# A helical minibinder against an archaeal TIGR04076 family protein

The starting design was a 68-residue minibinder that lay with its third helix across a TIGR04076 family protein from Archaea, while its second helix supported one edge of the interface. Every structure and every effect on binding described here was computed rather than measured.

Target sequence: MTFKISIEITDILEEGNCPVGHTVGETFSYPEDRGKICAAAFNAIFPYIRVLESGGSYPFFEDDGNMHKACCPDYKRPVVFKMTRTTI

Starting binder sequence: SLLARLRILRSMIRGIDTEEARELREAIEEHMRAVEAEGANPSERAILKYQSIRNHVRIVVAEHAANN

Modelled complex:
């Protein structure tokens, strides 16, 4: 079974802008667009992407196991990334 | 619990004497107060903020270990 991973920026939890220019509403396809994501943010989300790709799930944030959310390490203006898995 | 997880993060940076670590401790303590104010079930926002703090703590700890 092959999975497609999409990534959306859904929120910035505090006031201010991401210093690398990420904005709410930006979307990315993994792995094609991984070079467009802030390196620190990508490091933070990558383990969750790997679990989703393998068919694993994170039941905490989702309703059917195909989604997870994680934040970049910039706790002063955390950018929230929503990762969604779909079957190809 | 989320408070218990935040206490662990605070302890992990206790011995690091940099301005970055001091600011991070203040952020941890502020978030602990916010989580206490929310009550029994942590909000999605509280969990996501905890993740961001945790990810930054890991960086600070790794940097400290590499340089000391």
């Amino acid at each position: 079974m092959t999975f497609k991973i999409s990534i959306e920026i859904t929120d910035i939890l505090e006031e201010g802008n991401c210093p690398v220019g990420h904005t709410v509403g930006e979307t990315f396809s993994y792995p094609e667009d991984r070079g467009k994501i802030c390196a620190a943010a990508f490091n933070a989300i990558f383990p969750y992407i790997r679990v989703l790709e393998s068919g694993g799930s994170y039941p905490f944030f989702e309703d059917d196991g195909n989604m997870h959310k994680a934040c970049c390490p910039d706790y002063k203006r955390p950018v929230v990334f929503k990762m969604t898995r779909t079957t190809i | 619990s989320l408070l218990a997880r935040l206490r662990i993060l605070r302890s992990m940076i206790r011995g690091i004497d940099t301005e970055e670590a001091r600011e991070l401790r203040e952020a941890i303590e502020e978030h602990m107060r916010a989580v206490e104010a929310e009550g029994a079930n942590p909000s999605e926002r509280a969990i996501l903020k905890y993740q961001s703090i945790r990810n930054h703590v890991r960086i600070v700890v790794a940097e400290h270990a590499a340089n000391n």

On the third helix, binder Leu48 sat among target Phe61, Lys69, Ala70, Cys71 and Val80. Further along, binder Gln51, Ser52, Asn55 and His56 formed hydrogen bonds with the target backbone between Cys71 and Tyr75. Several binder side chains surrounded target Tyr75, and salt bridges reached target Glu14, Lys69 and Lys76. Each trial edited the incumbent, the best design up to that point.

## Trial 1

Four binder edits came together: arginine 14 to glutamate, glutamate 20 to aspartate, alanine 27 to glycine and histidine 56 to arginine. The variant came out behind in the prediction.

Arg56 still lay against target Pro73 and Tyr75 but lacked histidine's hydrogen bond to the Pro73 backbone, and Gly27 only grazed Tyr75. Among other shifts, binder Gln51 lost its backbone bond, while Glu23 gained a bond to target Tyr75. Positions 14 and 20 had no steady contacts, and no single edit could be blamed.

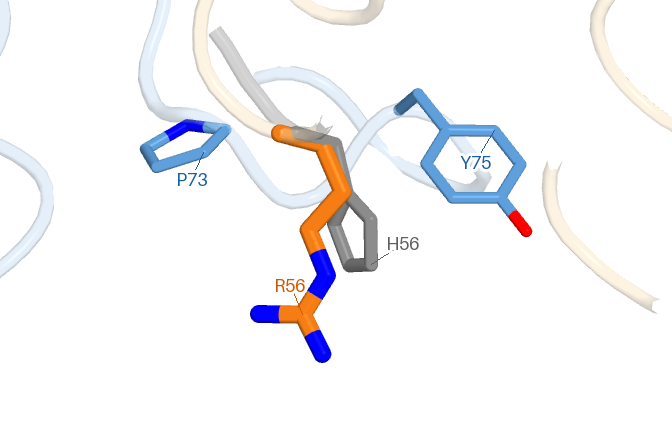
Histidine 56 to arginine beside target Pro73 and Tyr75, with the old side chain gray, the new one orange and target residues blue. Only one of the repeated predictions is pictured each time, with dashes for its possible hydrogen bonds; only those that persist from model to model count as bonds in the text.

## Trial 2

Changing binder leucine 48 to isoleucine sharply decreased predicted affinity.

Leucine had nestled among target Phe61, Cys71, Val80 and their neighbours, whereas the variant could not be placed reliably. Isoleucine is equally large but branches nearer the backbone, so this site probably selected for shape as well as hydrophobicity.

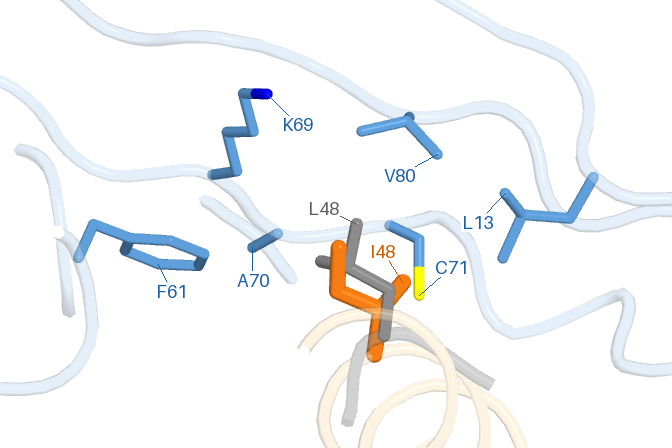
Leucine 48 to isoleucine among target Phe61, Lys69, Cys71 and Val80.

## Trial 3

The binder edits glutamate 44 to proline and serine 52 to leucine underperformed badly in silico.

No dependable bound arrangement emerged. Proline could not replace the salt bridge to target Lys69, and leucine may have crowded the loop where serine had bonded to the backbone of target Cys72 and Tyr75.

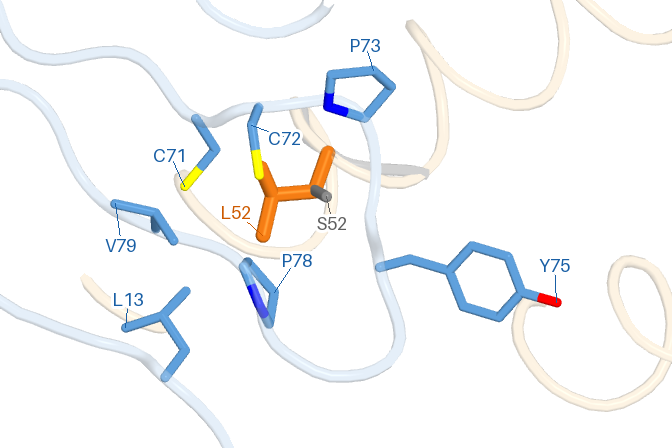
Serine 52 to leucine, overlaid on the incumbent's pose, near target Cys72, Tyr75 and Pro78.

## Trial 4

Editing binder isoleucine 47 to leucine left predicted affinity essentially unchanged, and the incumbent stayed.

Both side chains rested on target Phe60, a contact apparently less particular about branching than that of position 48.

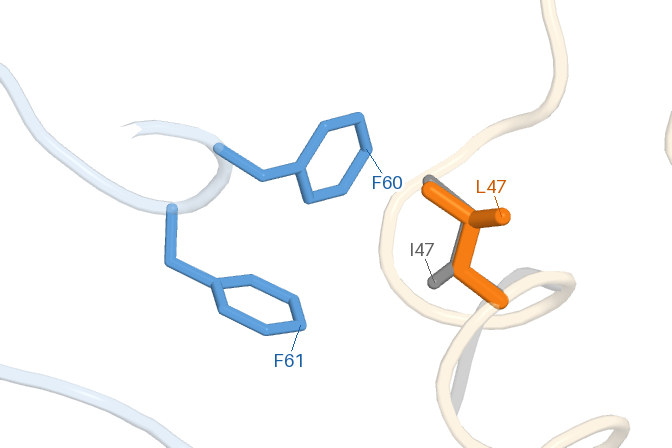
Isoleucine 47 to leucine beside target Phe60 and Phe61.

## Trial 5

With binder arginine 45 changed to valine and asparagine 55 to tyrosine, the design fell far behind in the prediction.

Its placement became uncertain. Valine could not reproduce arginine's salt bridge to target Glu14 or its hydrogen bond to the Leu13 backbone, and tyrosine may have been too bulky beside target Pro73.

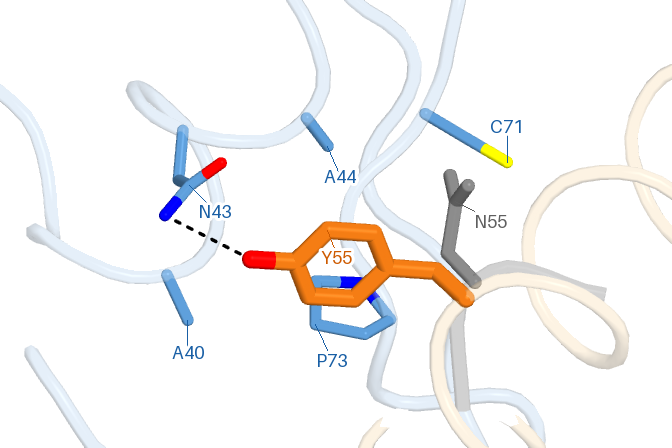
Asparagine 55 to tyrosine near target Ala44, Cys71 and Pro73.

## Trial 6

Predicted affinity decreased when binder glutamine 51 was changed to leucine.

The hydrogen bond to the backbone of target Cys71 disappeared, and leucine merely brushed the surrounding residues. New packing of binder Arg5 on target Phe60, and binder Asn55 on target Ala44, did not make up the difference. The result suggested that the amide's bond mattered more than added hydrophobic surface.

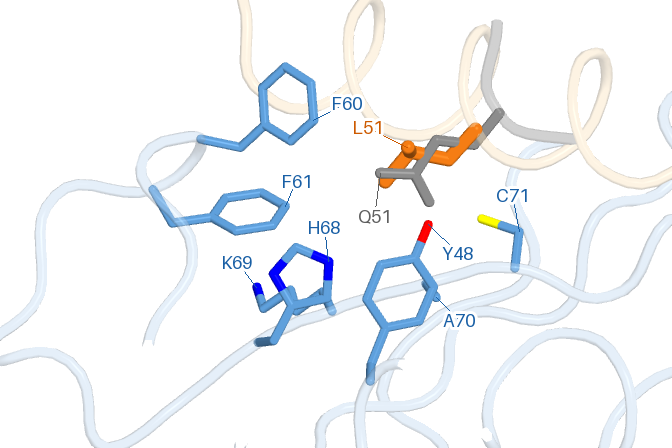
Glutamine 51 to leucine among target Tyr48, Phe60, Phe61 and Cys71.

## Trial 7

This trial changed binder glutamate 23 to serine and glutamate 44 to leucine. It underperformed by a wide margin in silico.

The glutamates had paired with target Lys76 and Lys69, respectively, and the variant gave no trustworthy complex. At least one of those charge pairs probably helped to orient the binder.

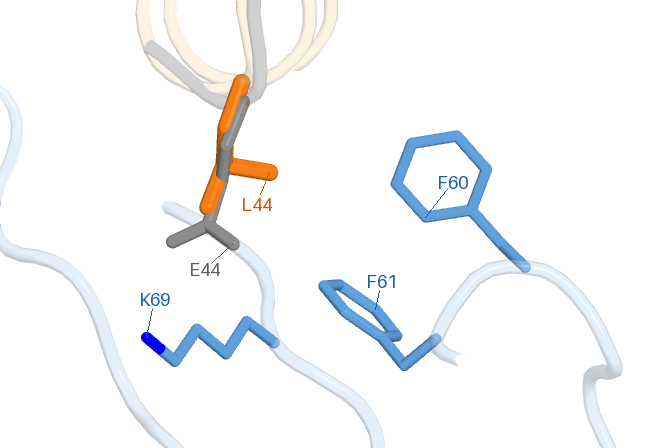
Glutamate 44 to leucine beside target Phe60, Phe61 and Lys69.

## Trial 8

Binder leucine 48 to valine, together with asparagine 55 to methionine, brought a large decrease in predicted affinity.

The binding mode was unresolved. Valine, shorter than leucine and branched like isoleucine, plausibly fitted poorly against target Cys71 and Val80, although methionine may have contributed.

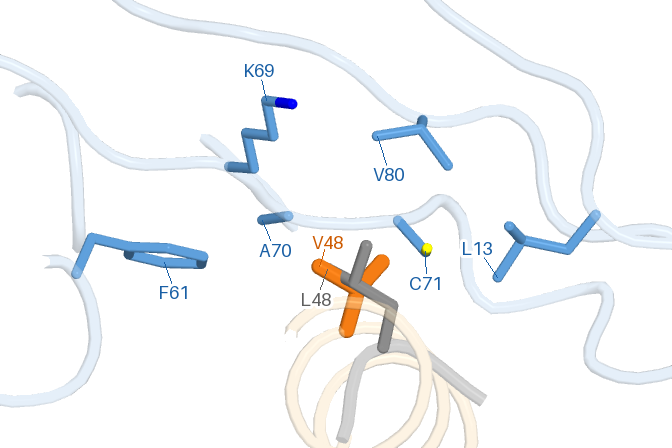
Leucine 48 to valine among target Phe61, Cys71 and Val80.

## Trial 9

The binder edits were lysine 49 to arginine, glutamine 51 to tyrosine, isoleucine 53 to valine and isoleucine 59 to methionine. Together they came out far behind in the prediction.

The original residues had touched target Glu14, Cys71, Tyr75 and Pro73, respectively, but no reliable new contacts could be read. The ring replacing Gln51 was one plausible cause among four.

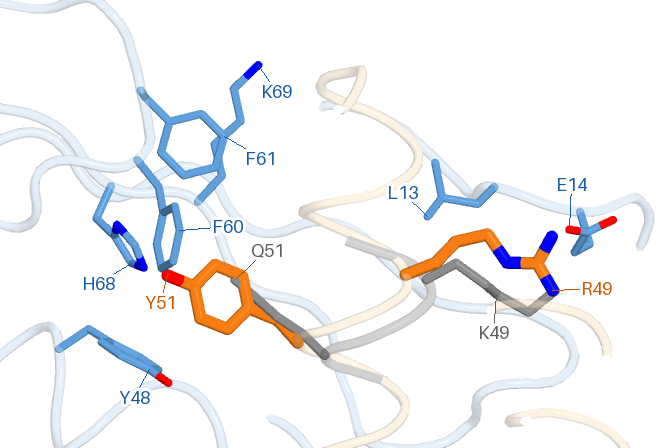
Glutamine 51 to tyrosine and lysine 49 to arginine near target Glu14, Tyr48 and Phe61.

## Trial 10

Binder glutamate 44 went to asparagine, leucine 48 to tryptophan, lysine 49 to tyrosine and asparagine 55 to valine. Predicted affinity decreased steeply.

The variant found no convincing seat. It lacked the charges that had paired with target Lys69 and Glu14, and tryptophan may have overfilled the leucine site.

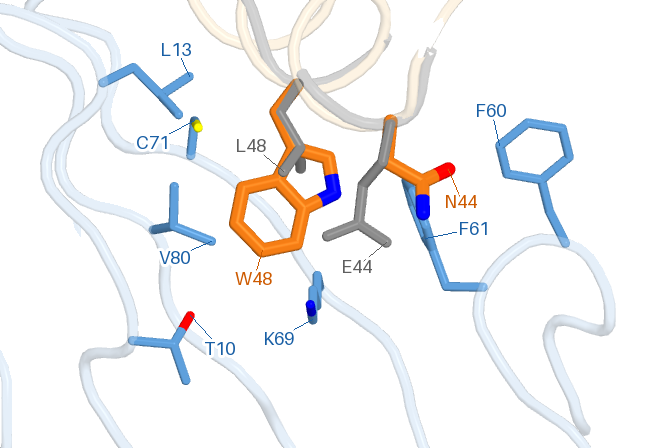
Leucine 48 to tryptophan and glutamate 44 to asparagine, overlaid on the incumbent's pose, near target Phe61, Lys69 and Val80.

## Trial 11

The single binder edit tyrosine 50 to alanine outperformed the incumbent in silico and was carried forward.

Neither residue touched the target steadily, and the only contact change was that binder Leu48 left target Ala70. The contacts did not explain the gain.

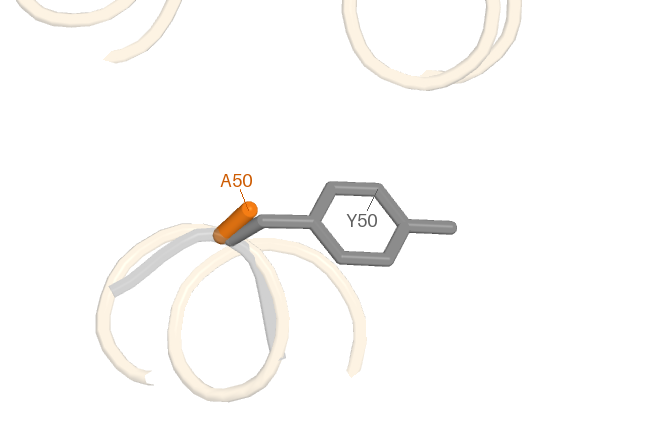
Tyrosine 50 to alanine, with no target residue near enough to draw.

## Trial 12

Binder arginine 10 was changed to glutamine, leucine 24 to alanine, serine 52 to alanine and asparagine 55 to histidine. The prediction put this variant far behind.

Ala52 kept its packing but lost both hydrogen bonds to the target backbone, and binder His56 lost its bond to target Pro73. Ala24 hardly reached target Tyr75. His55 traded the bond to target Cys71 for contact with Ala44, while position 10 stayed outside the interface. The grip on the target loop thus appeared to loosen at several points.

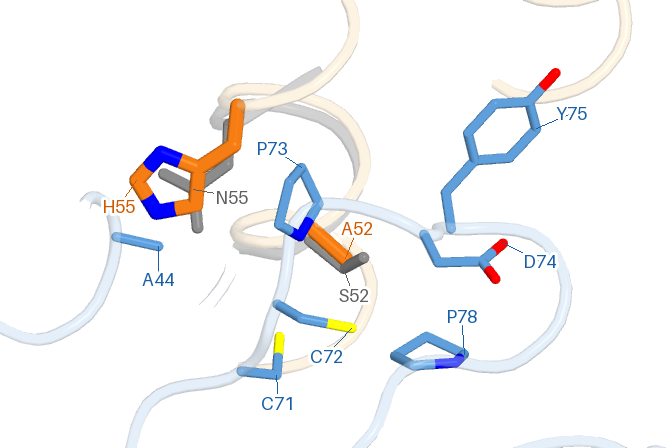
Serine 52 to alanine and asparagine 55 to histidine near target Ala44, Cys72, Pro73 and Tyr75.

## Trial 13

With binder isoleucine 47 changed to leucine and asparagine 55 to serine, predicted affinity increased. Both edits entered the incumbent.

Ser55 kept contact with target Pro73 but gave up the bond to Cys71, against which binder Gln51 now packed. Position 47 had no steady contact before or after. Since that edit had been neutral in trial 4, serine was the likelier contributor, perhaps because its small size let the helix settle.

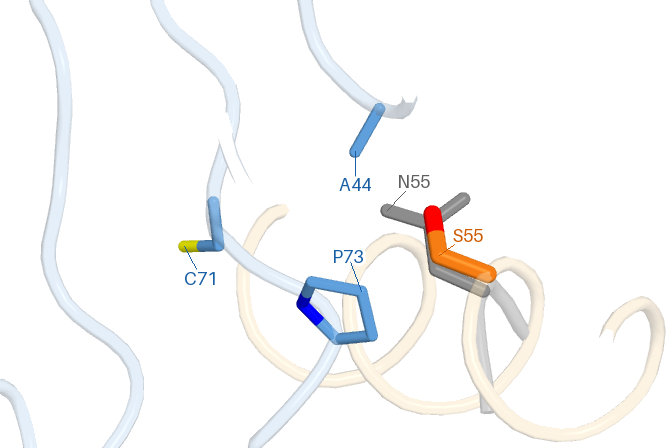
Asparagine 55 to serine beside target Ala44, Cys71 and Pro73.

## Trial 14

The binder edits glutamate 20 to asparagine and alanine 34 to valine finished about level in the prediction and were not kept.

Asn20 only skimmed target Tyr75, and position 34 made no lasting contact, consistent with peripheral roles.

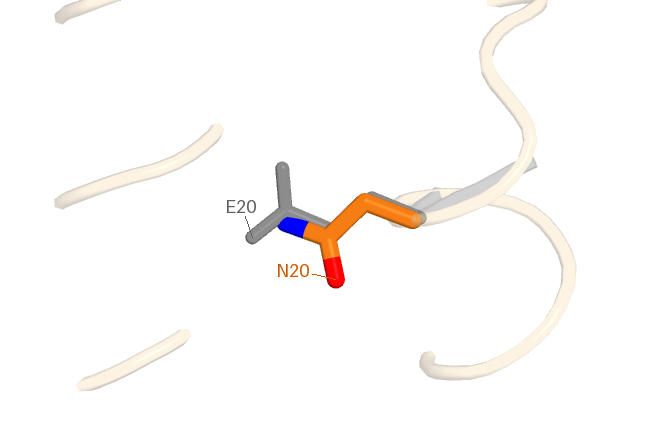
Glutamate 20 to asparagine, with no target residue within drawing range.

## Trial 15

Changing binder serine 52 to alanine and serine 55 back to asparagine greatly decreased predicted affinity.

Ala52 still touched target Tyr75 and Pro78, but the backbone bonds to Cys72 and Tyr75 vanished with the hydroxyl. Asn55 rested on target Pro73 without regaining its earlier bond. The missing hydroxyl was a likely cause, though the reversal at position 55 may have added to the loss.

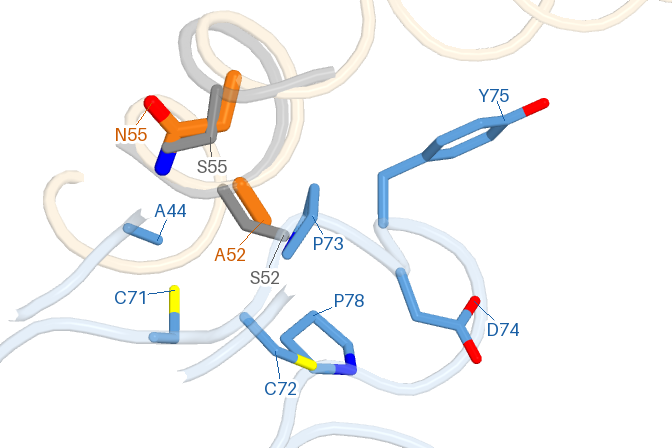
Serine 52 to alanine and serine 55 to asparagine near target Cys72, Pro73, Tyr75 and Pro78.

## Trial 16

A variant with binder alanine 27 changed to valine and lysine 49 to alanine underperformed severely in silico.

No credible complex resulted. Alanine could not maintain the salt bridge to target Glu14, and valine may have crowded target Tyr75; the two effects were not separated.

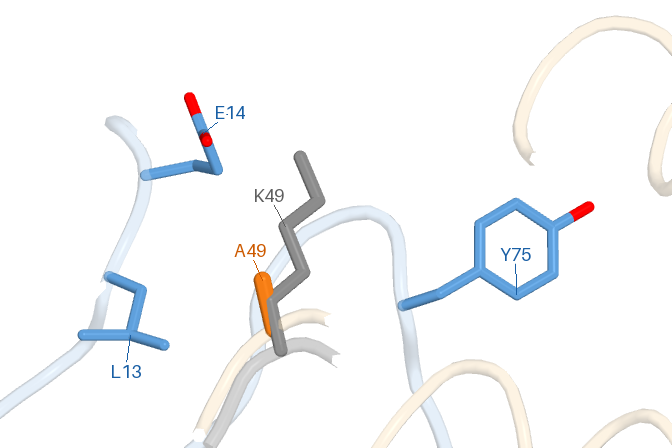
Lysine 49 to alanine near target Leu13, Glu14 and Tyr75.

## Trial 17

Binder alanine 50 was returned to tyrosine and serine 55 changed to histidine. The pair came out far behind in the prediction.

His55 touched target Ala44 as well as Pro73, but binder Gln51 lost its packing on target Cys71, consistent with bulk at position 55 hindering a close fit. Tyr50 again made no steady contact, yet restoring it undid a favorable edit and probably shared the blame.

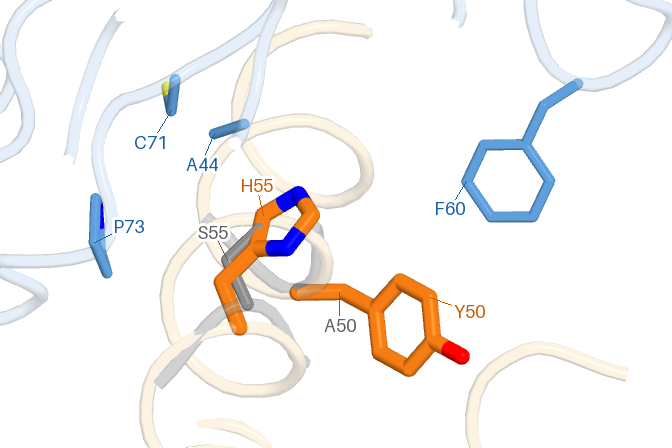
Serine 55 to histidine and alanine 50 to tyrosine, with target Ala44, Phe60, Cys71 and Pro73.

## Trial 18

The binder edits were methionine 12 to glutamine, glutamate 20 to asparagine, arginine 45 to tyrosine and arginine 58 to proline. The variant came out ahead in the prediction, and all four were kept.

Tyr45 gave up arginine's salt bridge and backbone bond, instead lying against target Leu13 and Glu14 and hydrogen bonding to Glu14. Binder Leu24 gained a backbone hydrogen bond to target Tyr75, which Asn20 touched only lightly. Positions 12 and 58 had no steady contacts. Tyrosine's combination of flat surface and hydroxyl may have helped, but its effect was not isolated.

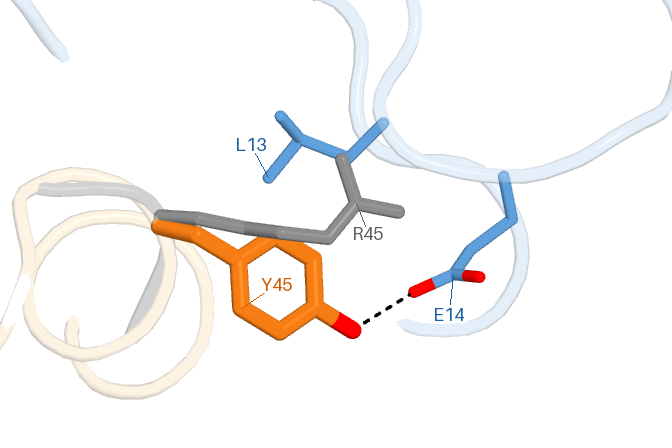
Arginine 45 to tyrosine beside target Leu13 and Glu14.

## The final design and the target's preferences

The design from trial 18 was the best overall, far ahead of the start in the prediction. It carried Gln12, Asn20, Tyr45, Leu47, Ala50, Ser55 and Pro58.

Final binder sequence: SLLARLRILRSQIRGIDTENARELREAIEEHMRAVEAEGANPSEYALLKAQSIRSHVPIVVAEHAANN

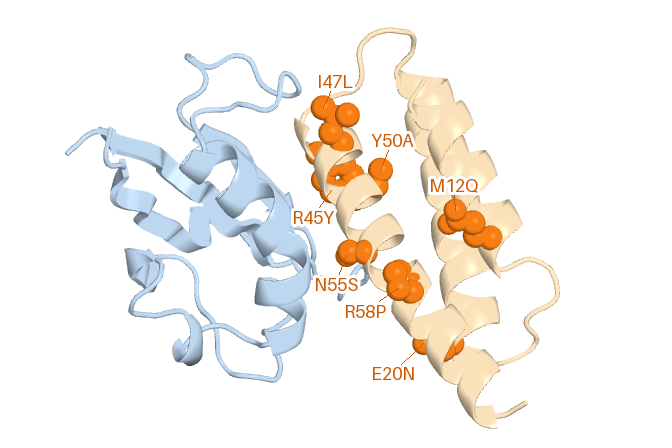
The final complex, with the target pale blue, the binder pale orange and side chains that differ from the start as orange spheres.

The predictions favored a helix that combined a closely fitted hydrophobic anchor with hydrogen bonds to the target backbone from Cys71 to Tyr75. On the binder, that meant leucine at 48 and glutamine at 51, each supported by a single edit. Combined edits also pointed to serine at 52 and, less firmly, histidine at 56. Small side chains were preferred at 55, where serine did best, and at 50, where alanine helped for reasons the contacts did not reveal.

Around this core, the favored designs kept binder Leu24, Ala27 and Ile53 against target Tyr75, glutamates at 23 and 44 opposite target Lys76 and Lys69, and lysine at 49 opposite target Glu14, although none was tested alone. Position 45 accommodated arginine or tyrosine, and position 47 isoleucine or leucine. The predictions argued against branching near the backbone at 48, hydrophobic replacements at 51 and 52, bulky residues at 55, and combinations that removed the charges at 23, 44 or 49.